Substitutions in a minibinder against an FtsZ C-terminal domain-containing protein

A lone tryptophan marks the binding site, sitting on a target strand between a hydrophobic patch and a run of acidic residues. The target is the cell division protein FtsZ C-terminal domain-containing protein from Prevotellaceae, and the binder is an 83-residue minibinder that meets it mainly through two helices.

Target sequence: MKTERVNSLLAEIVSSQGFINIDQNDVDSFKANVGDIDAEKVSGKIEEIGVMLDNAISSIIERNDSKQVKGLLFVIRLPQDNCFMENINNIHEVIDKLGEELECKWGISTMDNLQNDQFELIVVIGF

Starting binder: SARRTFRFPVDPSYSKKTLEEFVEFARKSVKRHIRDRGVEVLRMDAENGEVVVEVEGREKFLERAEKYGRELITFVAMRKENR

The two are predicted to dock like this:
Amino acid sequence: MKTERVNSLLAEIVSSQGFINIDQNDVDSFKANVGDIDAEKVSGKIEEIGVMLDNAISSIIERNDSKQVKGLLFVIRLPQDNCFMENINNIHEVIDKLGEELECKWGISTMDNLQNDQFELIVVIGF
Amino acid sequence: SARRTFRFPVDPSYSKKTLEEFVEFARKSVKRHIRDRGVEVLRMDAENGEVVVEVEGREKFLERAEKYGRELITFVAMRKENR
């Protein structure tokens, strides 16, 4: 169940297209550099992206016995008419909590069927 | 290893201050994303309608580093106020 969910979310990340794309080579490299993998999909209001990224990361770590994070991979999915850098200004503060030298790959994609103030986020952590 | 310089054009109407804000945001992302084993960002600057990124690393990773850099700079150059 966890393995099927994680694999499904990784496939969804690769199929997410937009300004900064994560492809299968990125996923394969991520998998090769970590052991266990867990993932979470969340949605909410764009103004809460940073808080929700932080919460998703914390939730994944907690349910994995607070093991040391070896990799972080995420995609932020935004409405086509509201896909701007200002919406994600604070993501580096969240990433830096895991370590300034942590390797992190992230992407930005668009979704046609989101309300203009909404986002989706898929977060993957490797231990 | 090899040393490469990537140049990414940006809208020349952006002020130097706005471009410096783009580079500051992007530096962390470029460094983290293209910092695979053996790829380092030596410098990242903005001038004359370009963002310039100098990297050093293994040749097989440099093409992917350029792709990511181009995508990131394209995205951070899109500002709401410039629409």
């Amino acid at each position: 169940m966890k393995t099927e969910r994680v694999n499904s979310l990784l496939a969804e990340i690769v199929s997410s297209q937009g300004f900064i794309n994560i492809d299968q080579n990125d996923v394969d490299s991520f998998k090769a550099n970590v052991g266990d993998i867990d993932a979470e999909k969340v949605s909410g209001k764009i103004e809460e992206i940073g808080v929700m990224l932080d919460n998703a990361i914390s939730s994944i770590i907690e349910r994995n016995d607070s093991k040391q994070v070896k990799g972080l991979l995420f995609v932020i999915r935004l409405p086509q008419d509201n896909c701007f850098m200002e919406n994600i200004n604070n993501i580096h503060e969240v990433i830096d909590k895991l370590g300034e030298e942590l390797e992190c790959k992230w992407g930005i994609s668009t979704m046609d069927n989101l309300q203009n103030d909404q986002f989706e986020l898929i977060v993957v952590i490797g231990f | 290893s090899a040393r490469r310089t990537f140049r990414f054009p940006v809208d020349p109407s952006y002020s130097k201050k706005t471009l410096e804000e783009f580079v500051e945001f992007a530096r962390k992302s470029v460094k983290r994303h293209i910092r695979d084993r053996g790829v380092e960002v030596l410098r990242m600057d903005a001038e004359n309608g370009e963002v310039v990124v100098e990297v050093e690393g293994r040749e097989k990773f440099l093409e992917r580093a350029e792709k990511y850099g181009r995508e990131l700079i394209t995205f951070v150059a899109m500002r709401k106020e410039n629409r």

Every structure and outcome here is computed, with nothing measured in a laboratory. Substitutions always refer to the binder, and each variant is built on the current lead, the best design so far.

1. With K28I, binding is expected to stay level with the starting design. Binder Lys28, in helix 1, rests against target His92 and forms a salt bridge with target Asp96. Isoleucine keeps only the His92 contact, which suggests that the bridge adds little. Lysine stays.

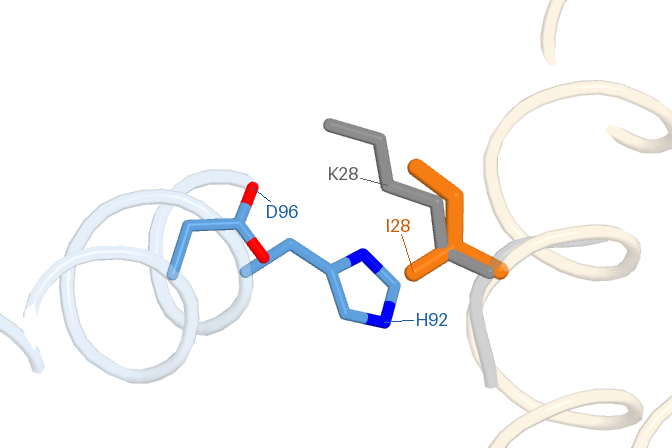
K28I beside target His92 and Asp96, with the old side chain in gray, the new one in orange and target residues in blue. Only one of the repeated predictions is pictured each time, with dashes for its possible hydrogen bonds; a bond that most other predictions lack is treated as absent in the text.

2. Think of F25I as neutral for predicted binding. Binder Phe25, in helix 1, touches target Met85, Ile88, Asn89 and His92, whereas isoleucine reaches only Met85. The ring appears dispensable despite its contacts, and the current lead is unchanged.

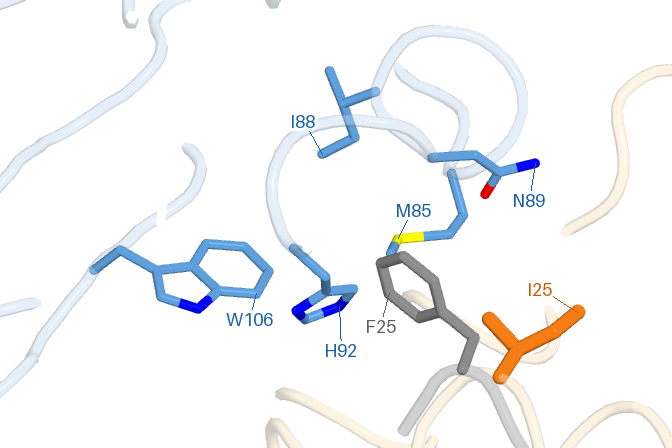
F25I with target Met85, Ile88, Asn89, His92 and Trp106.

3. Introduced into the current lead, F75L produces a predicted loss in binding. Binder Phe75, in helix 2, nests among target Phe19, Ile20, Cys83, Phe84, Met85, Ile88 and Ile108. Leucine may be too small for this hydrophobic pocket, but the variant cannot be placed reliably, so its contacts are unknown. Phenylalanine stays.

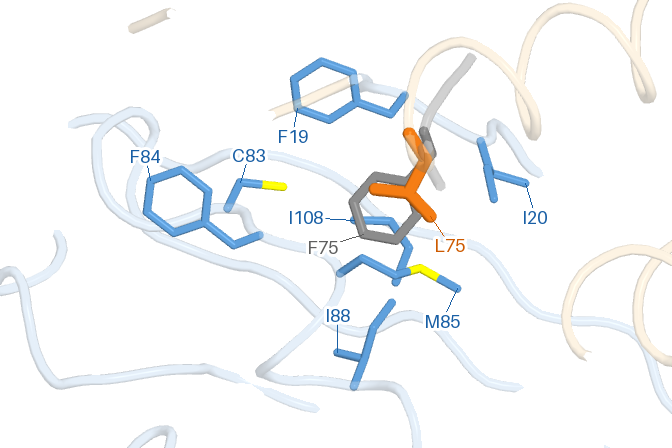
F75L among target Phe19, Ile20, Cys83, Phe84, Met85, Ile88 and Ile108.

4. For A26Y/S29L, the computed verdict is beneficial. In helix 1, binder Ala26 has no steady partner, while tyrosine lies against target Met85 and hydrogen bonds to target Asn89. Leucine gives up the hydrogen bond from binder Ser29 to target His92 but offers target Trp106 a more hydrophobic neighbour. Either substitution could explain the gain, and both are carried forward.

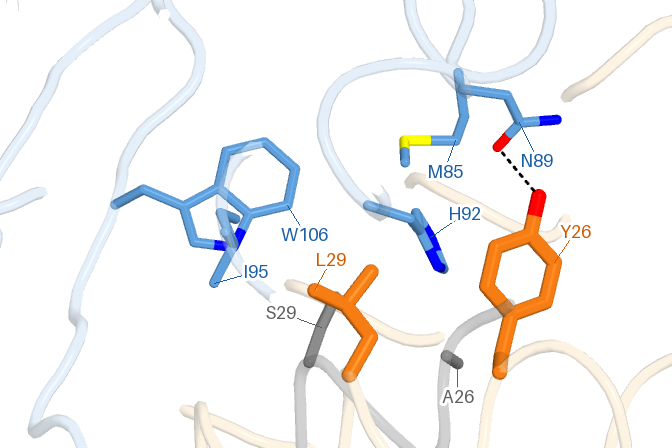
A26Y/S29L with target Met85, Asn89, His92, Ile95 and Trp106.

5. Computed against the current lead, H33N is negative for binding. Binder His33, in helix 1, contacts target Lys105 and Trp106. Asparagine keeps Lys105 and bonds to the backbone of target Cys104, but leaves Trp106, and binder Tyr26 loses both its partners. These shifts may underlie the loss, and histidine stays.

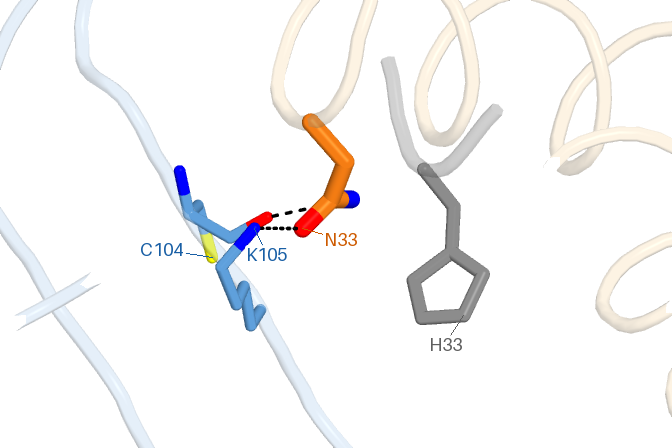
H33N near target Cys104 and Lys105, with the old binder laid onto the new pose.

6. There is reason to expect that F25K/V76A makes binding stronger. Binder Phe25, by now touching only target His92, becomes a lysine that just grazes target Asn89. In helix 2, alanine retains valine's contact with target Met85. Elsewhere, binder Asp36 settles against target Glu103 and Cys104 and sheds a close approach of like charges. That adjustment may help, though neither substitution can be credited alone. Both join the current lead.

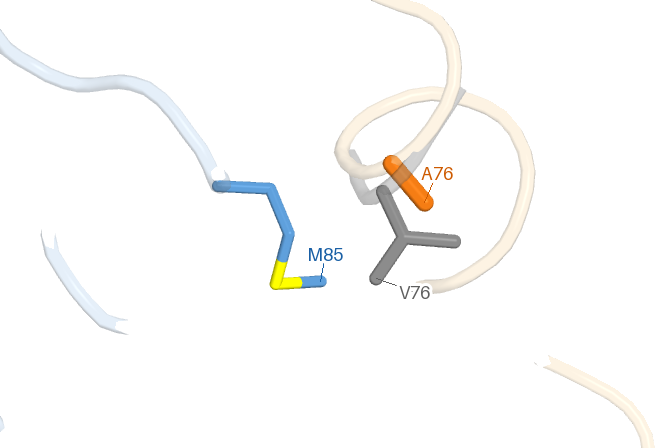
V76A beside target Met85.

7. Once M78W is made, binding is expected to match that of the current lead. Methionine and tryptophan at this binder loop position both lie against target Phe19 and Phe84, so the larger ring finds no new partner. Methionine stays.

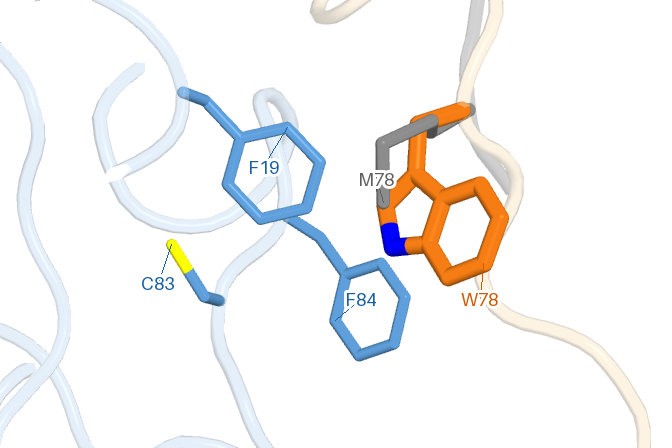
M78W with target Phe19, Cys83 and Phe84.

8. Think of T18E as a predicted upgrade to binding. Neither threonine nor glutamate at this helix 1 position makes a lasting contact with the target, so the contacts do not explain the gain. Glutamate is carried forward.

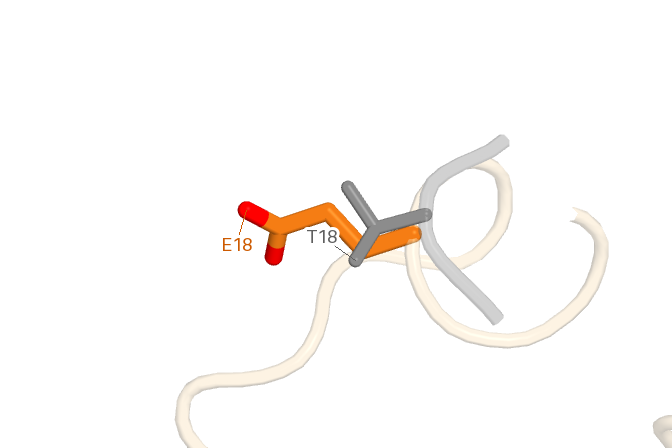
T18E, with no target residue close enough to be drawn.

9. In the current lead, R37L/A76V produces a large loss in modelled binding. Binder Arg37, in helix 1, forms a salt bridge with target Asp26 and leans on target Lys105, and leucine does neither. The restored binder Val76 touches target Met85, as alanine does. Losing the charge pair is a plausible cause, although the two substitutions are not separated. Neither is kept.

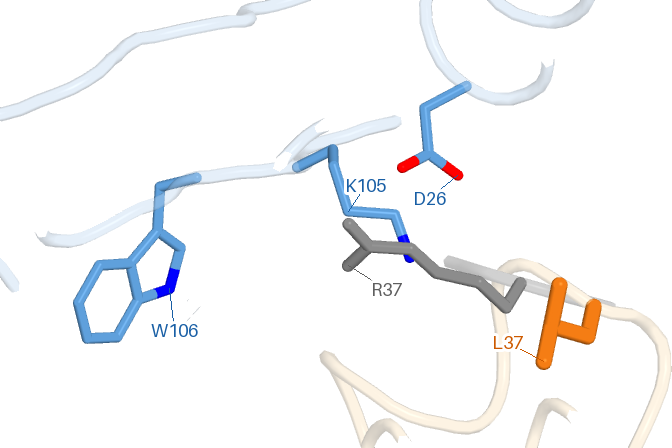
R37L with target Asp26, Lys105 and Trp106.

10. The computed verdict on R37Y/A76V is strongly detrimental. Tyrosine hydrogen bonds to target Asp26 and Lys105, while valine again meets target Met85. A neutral hydrogen bond may be a poor replacement for arginine's salt bridge. However, this variant shares A76V with the previous one, so valine could contribute to both losses. The pair is set aside.

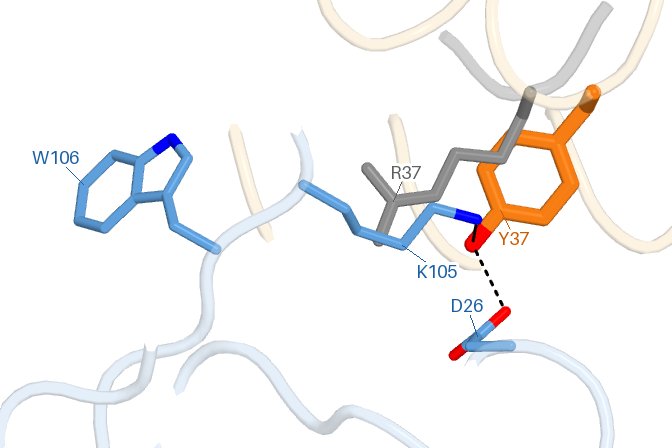
R37Y with target Asp26, Lys105 and Trp106.

11. Computed against the current lead, R64Y is flat for binding. Binder Arg64, in helix 2, forms salt bridges with target Asp23 and Asp26. Tyrosine drops both but preserves the packing and hydrogen bond with target Asn25. These bridges seem replaceable, perhaps offset by new hydrogen bonds elsewhere. Arginine stays.

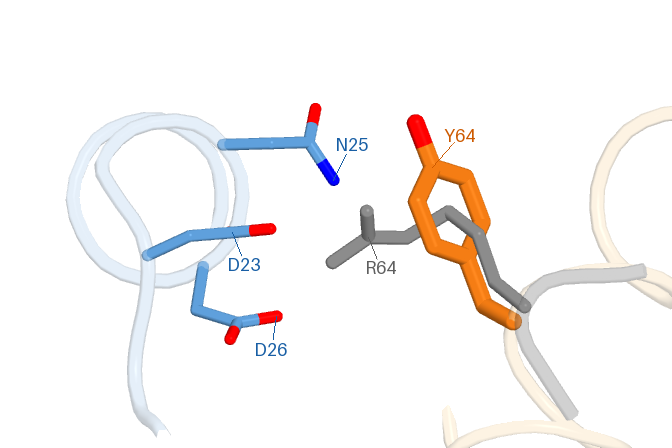
R64Y with target Asp23, Asn25 and Asp26.

12. There is reason to expect that H33V makes binding neither stronger nor weaker. Binder His33 now only brushes target Ile20 and Trp106, and valine likewise skims Trp106. A nonpolar side chain may suit this spot better than asparagine, though the two are tested in different leads. Histidine stays.

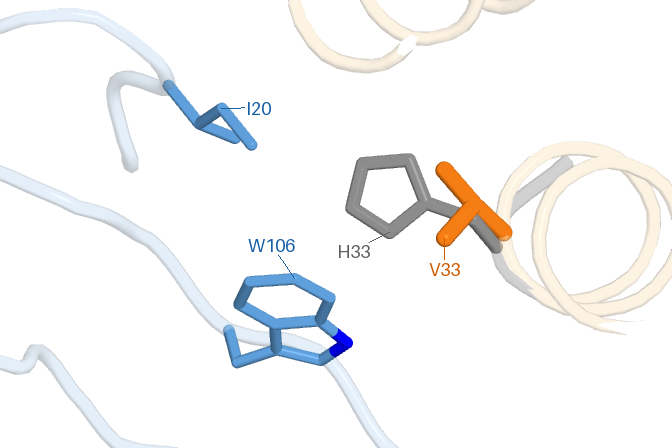
H33V near target Ile20 and Trp106.

13. With D36S/E66Y, binding is expected to stay level. In helix 1, serine keeps the backbone hydrogen bond to target Lys105 but loses aspartate's contacts with target Glu103 and Cys104. Binder position 66, in helix 2, has no steady partner before or after. Neither substitution is kept.

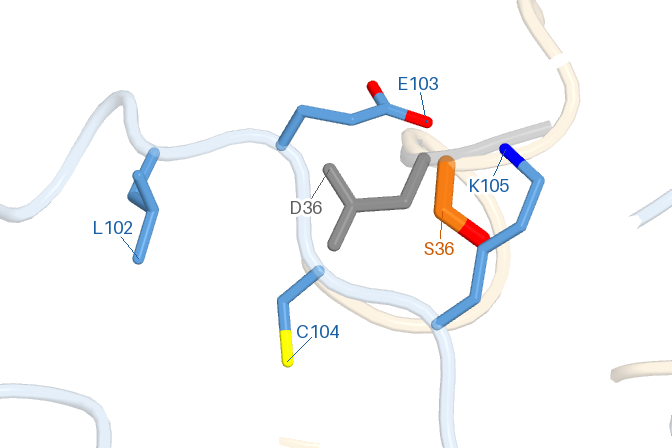
D36S with target Leu102, Glu103, Cys104 and Lys105.

14. Think of D36A as an upgrade to predicted binding. Alanine also keeps only the backbone bond to target Lys105, while binder Arg32 gains a bond to the backbone of target Glu100 and binder Lys80 meets target Glu86. Removing a negative charge near target Glu103 may help, but serine does that too, with no gain when paired with E66Y. Alanine's stronger preference for helices could be the difference. It joins the current lead.

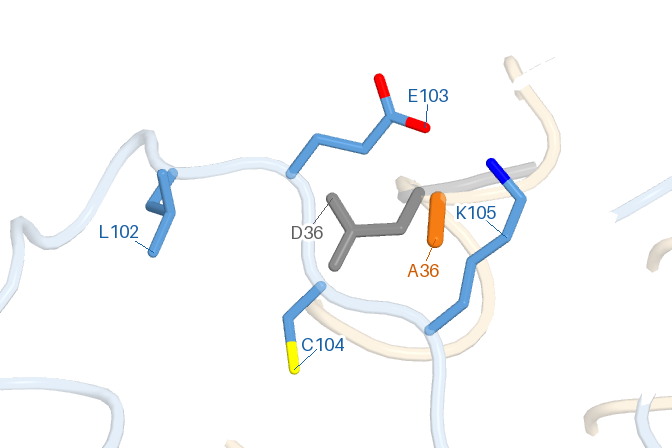
D36A with target Leu102, Glu103, Cys104 and Lys105.

15. Introduced into the current lead, D45Y produces no net change in predicted binding. The position lies on the binder's second strand, where neither side chain engages the target. Aspartate stays.

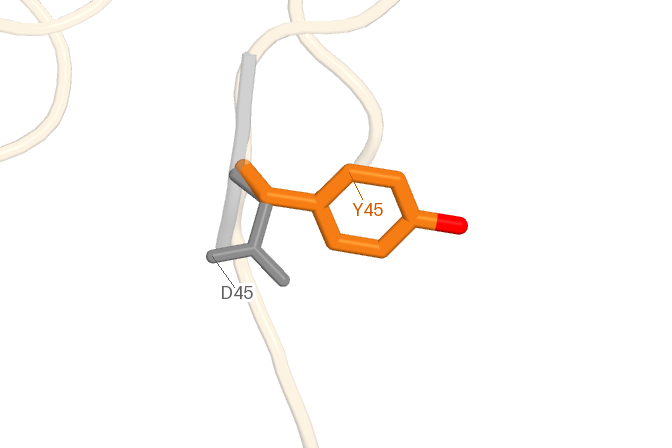
D45Y, with no target residue near enough to be shown.

16. For F75T, the computed verdict is detrimental. Threonine still reaches target Phe19 and Ile20 but loses target Cys83, Phe84, Met85 and Ile108. Together with F75L, this suggests that the pocket needs a large aromatic side chain to fill it. Phenylalanine stays.

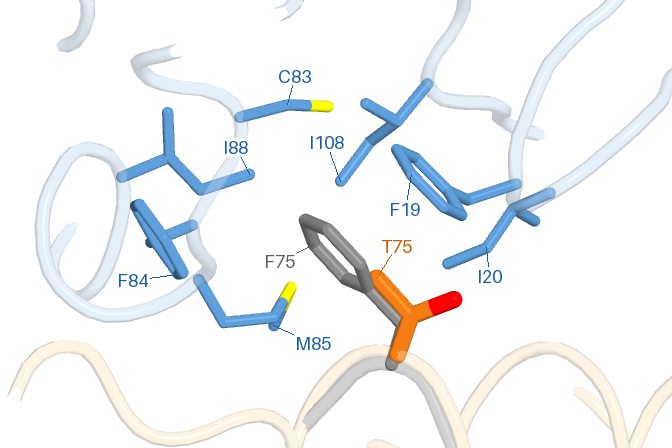
F75T among target Phe19, Ile20, Cys83, Phe84, Met85, Ile88 and Ile108.

17. Computed against the current lead, Y68A is positive for binding. Binder Tyr68, in helix 2, hydrogen bonds to target Asp23 and Asp26, whereas alanine has no steady contact. Lost bonds do not explain a gain, though removing the ring might give binder Arg37 and Arg64 more room at those aspartates. Alanine is kept.

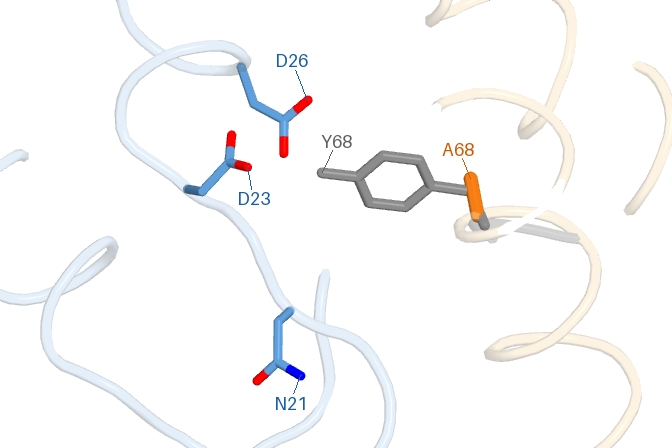
Y68A with target Asn21, Asp23 and Asp26.

The best design overall carries T18E/F25K/A26Y/S29L/D36A/Y68A/V76A. It is predicted to bind far better than the start, and its interface is modelled with confidence.

Final binder: SARRTFRFPVDPSYSKKELEEFVEKYRKLVKRHIRARGVEVLRMDAENGEVVVEVEGREKFLERAEKAGRELITFAAMRKENR

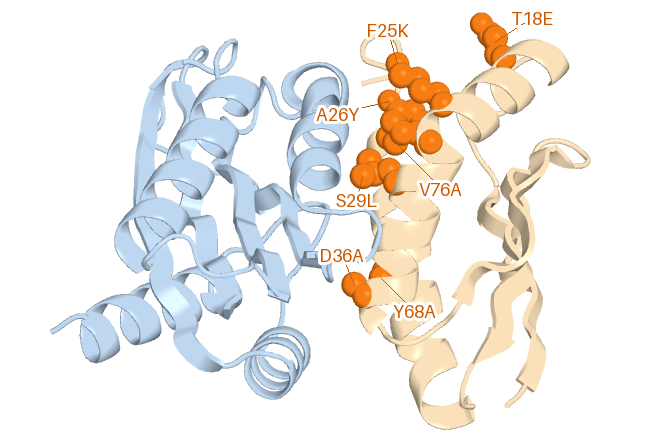
The final complex, with the target in pale blue, the binder in pale orange and side chains that differ from the start as orange spheres.

The predictions favor a binder that fills the target's hydrophobic pocket around Phe19, Ile20 and Met85 with phenylalanine at position 75. Nearby, binder Leu29, His33 and Leu72 cover target Trp106. Binder Tyr26 with Leu29, and Lys25 with the small Ala76, are each favored as a pair.

Around this core, the favored design meets acidic residues with arginines: binder Arg37 pairs with target Asp26, and binder Arg32, never varied, with target Asp96. Not every salt bridge matters, since those of binder Lys28 and Arg64 can go without predicted cost. Alanine is preferred at binder positions 36 and 68, and glutamate at 18 for no evident reason. The changes to avoid are a smaller side chain at 75, asparagine at 33 and, at least alongside Val76, an uncharged residue at 37.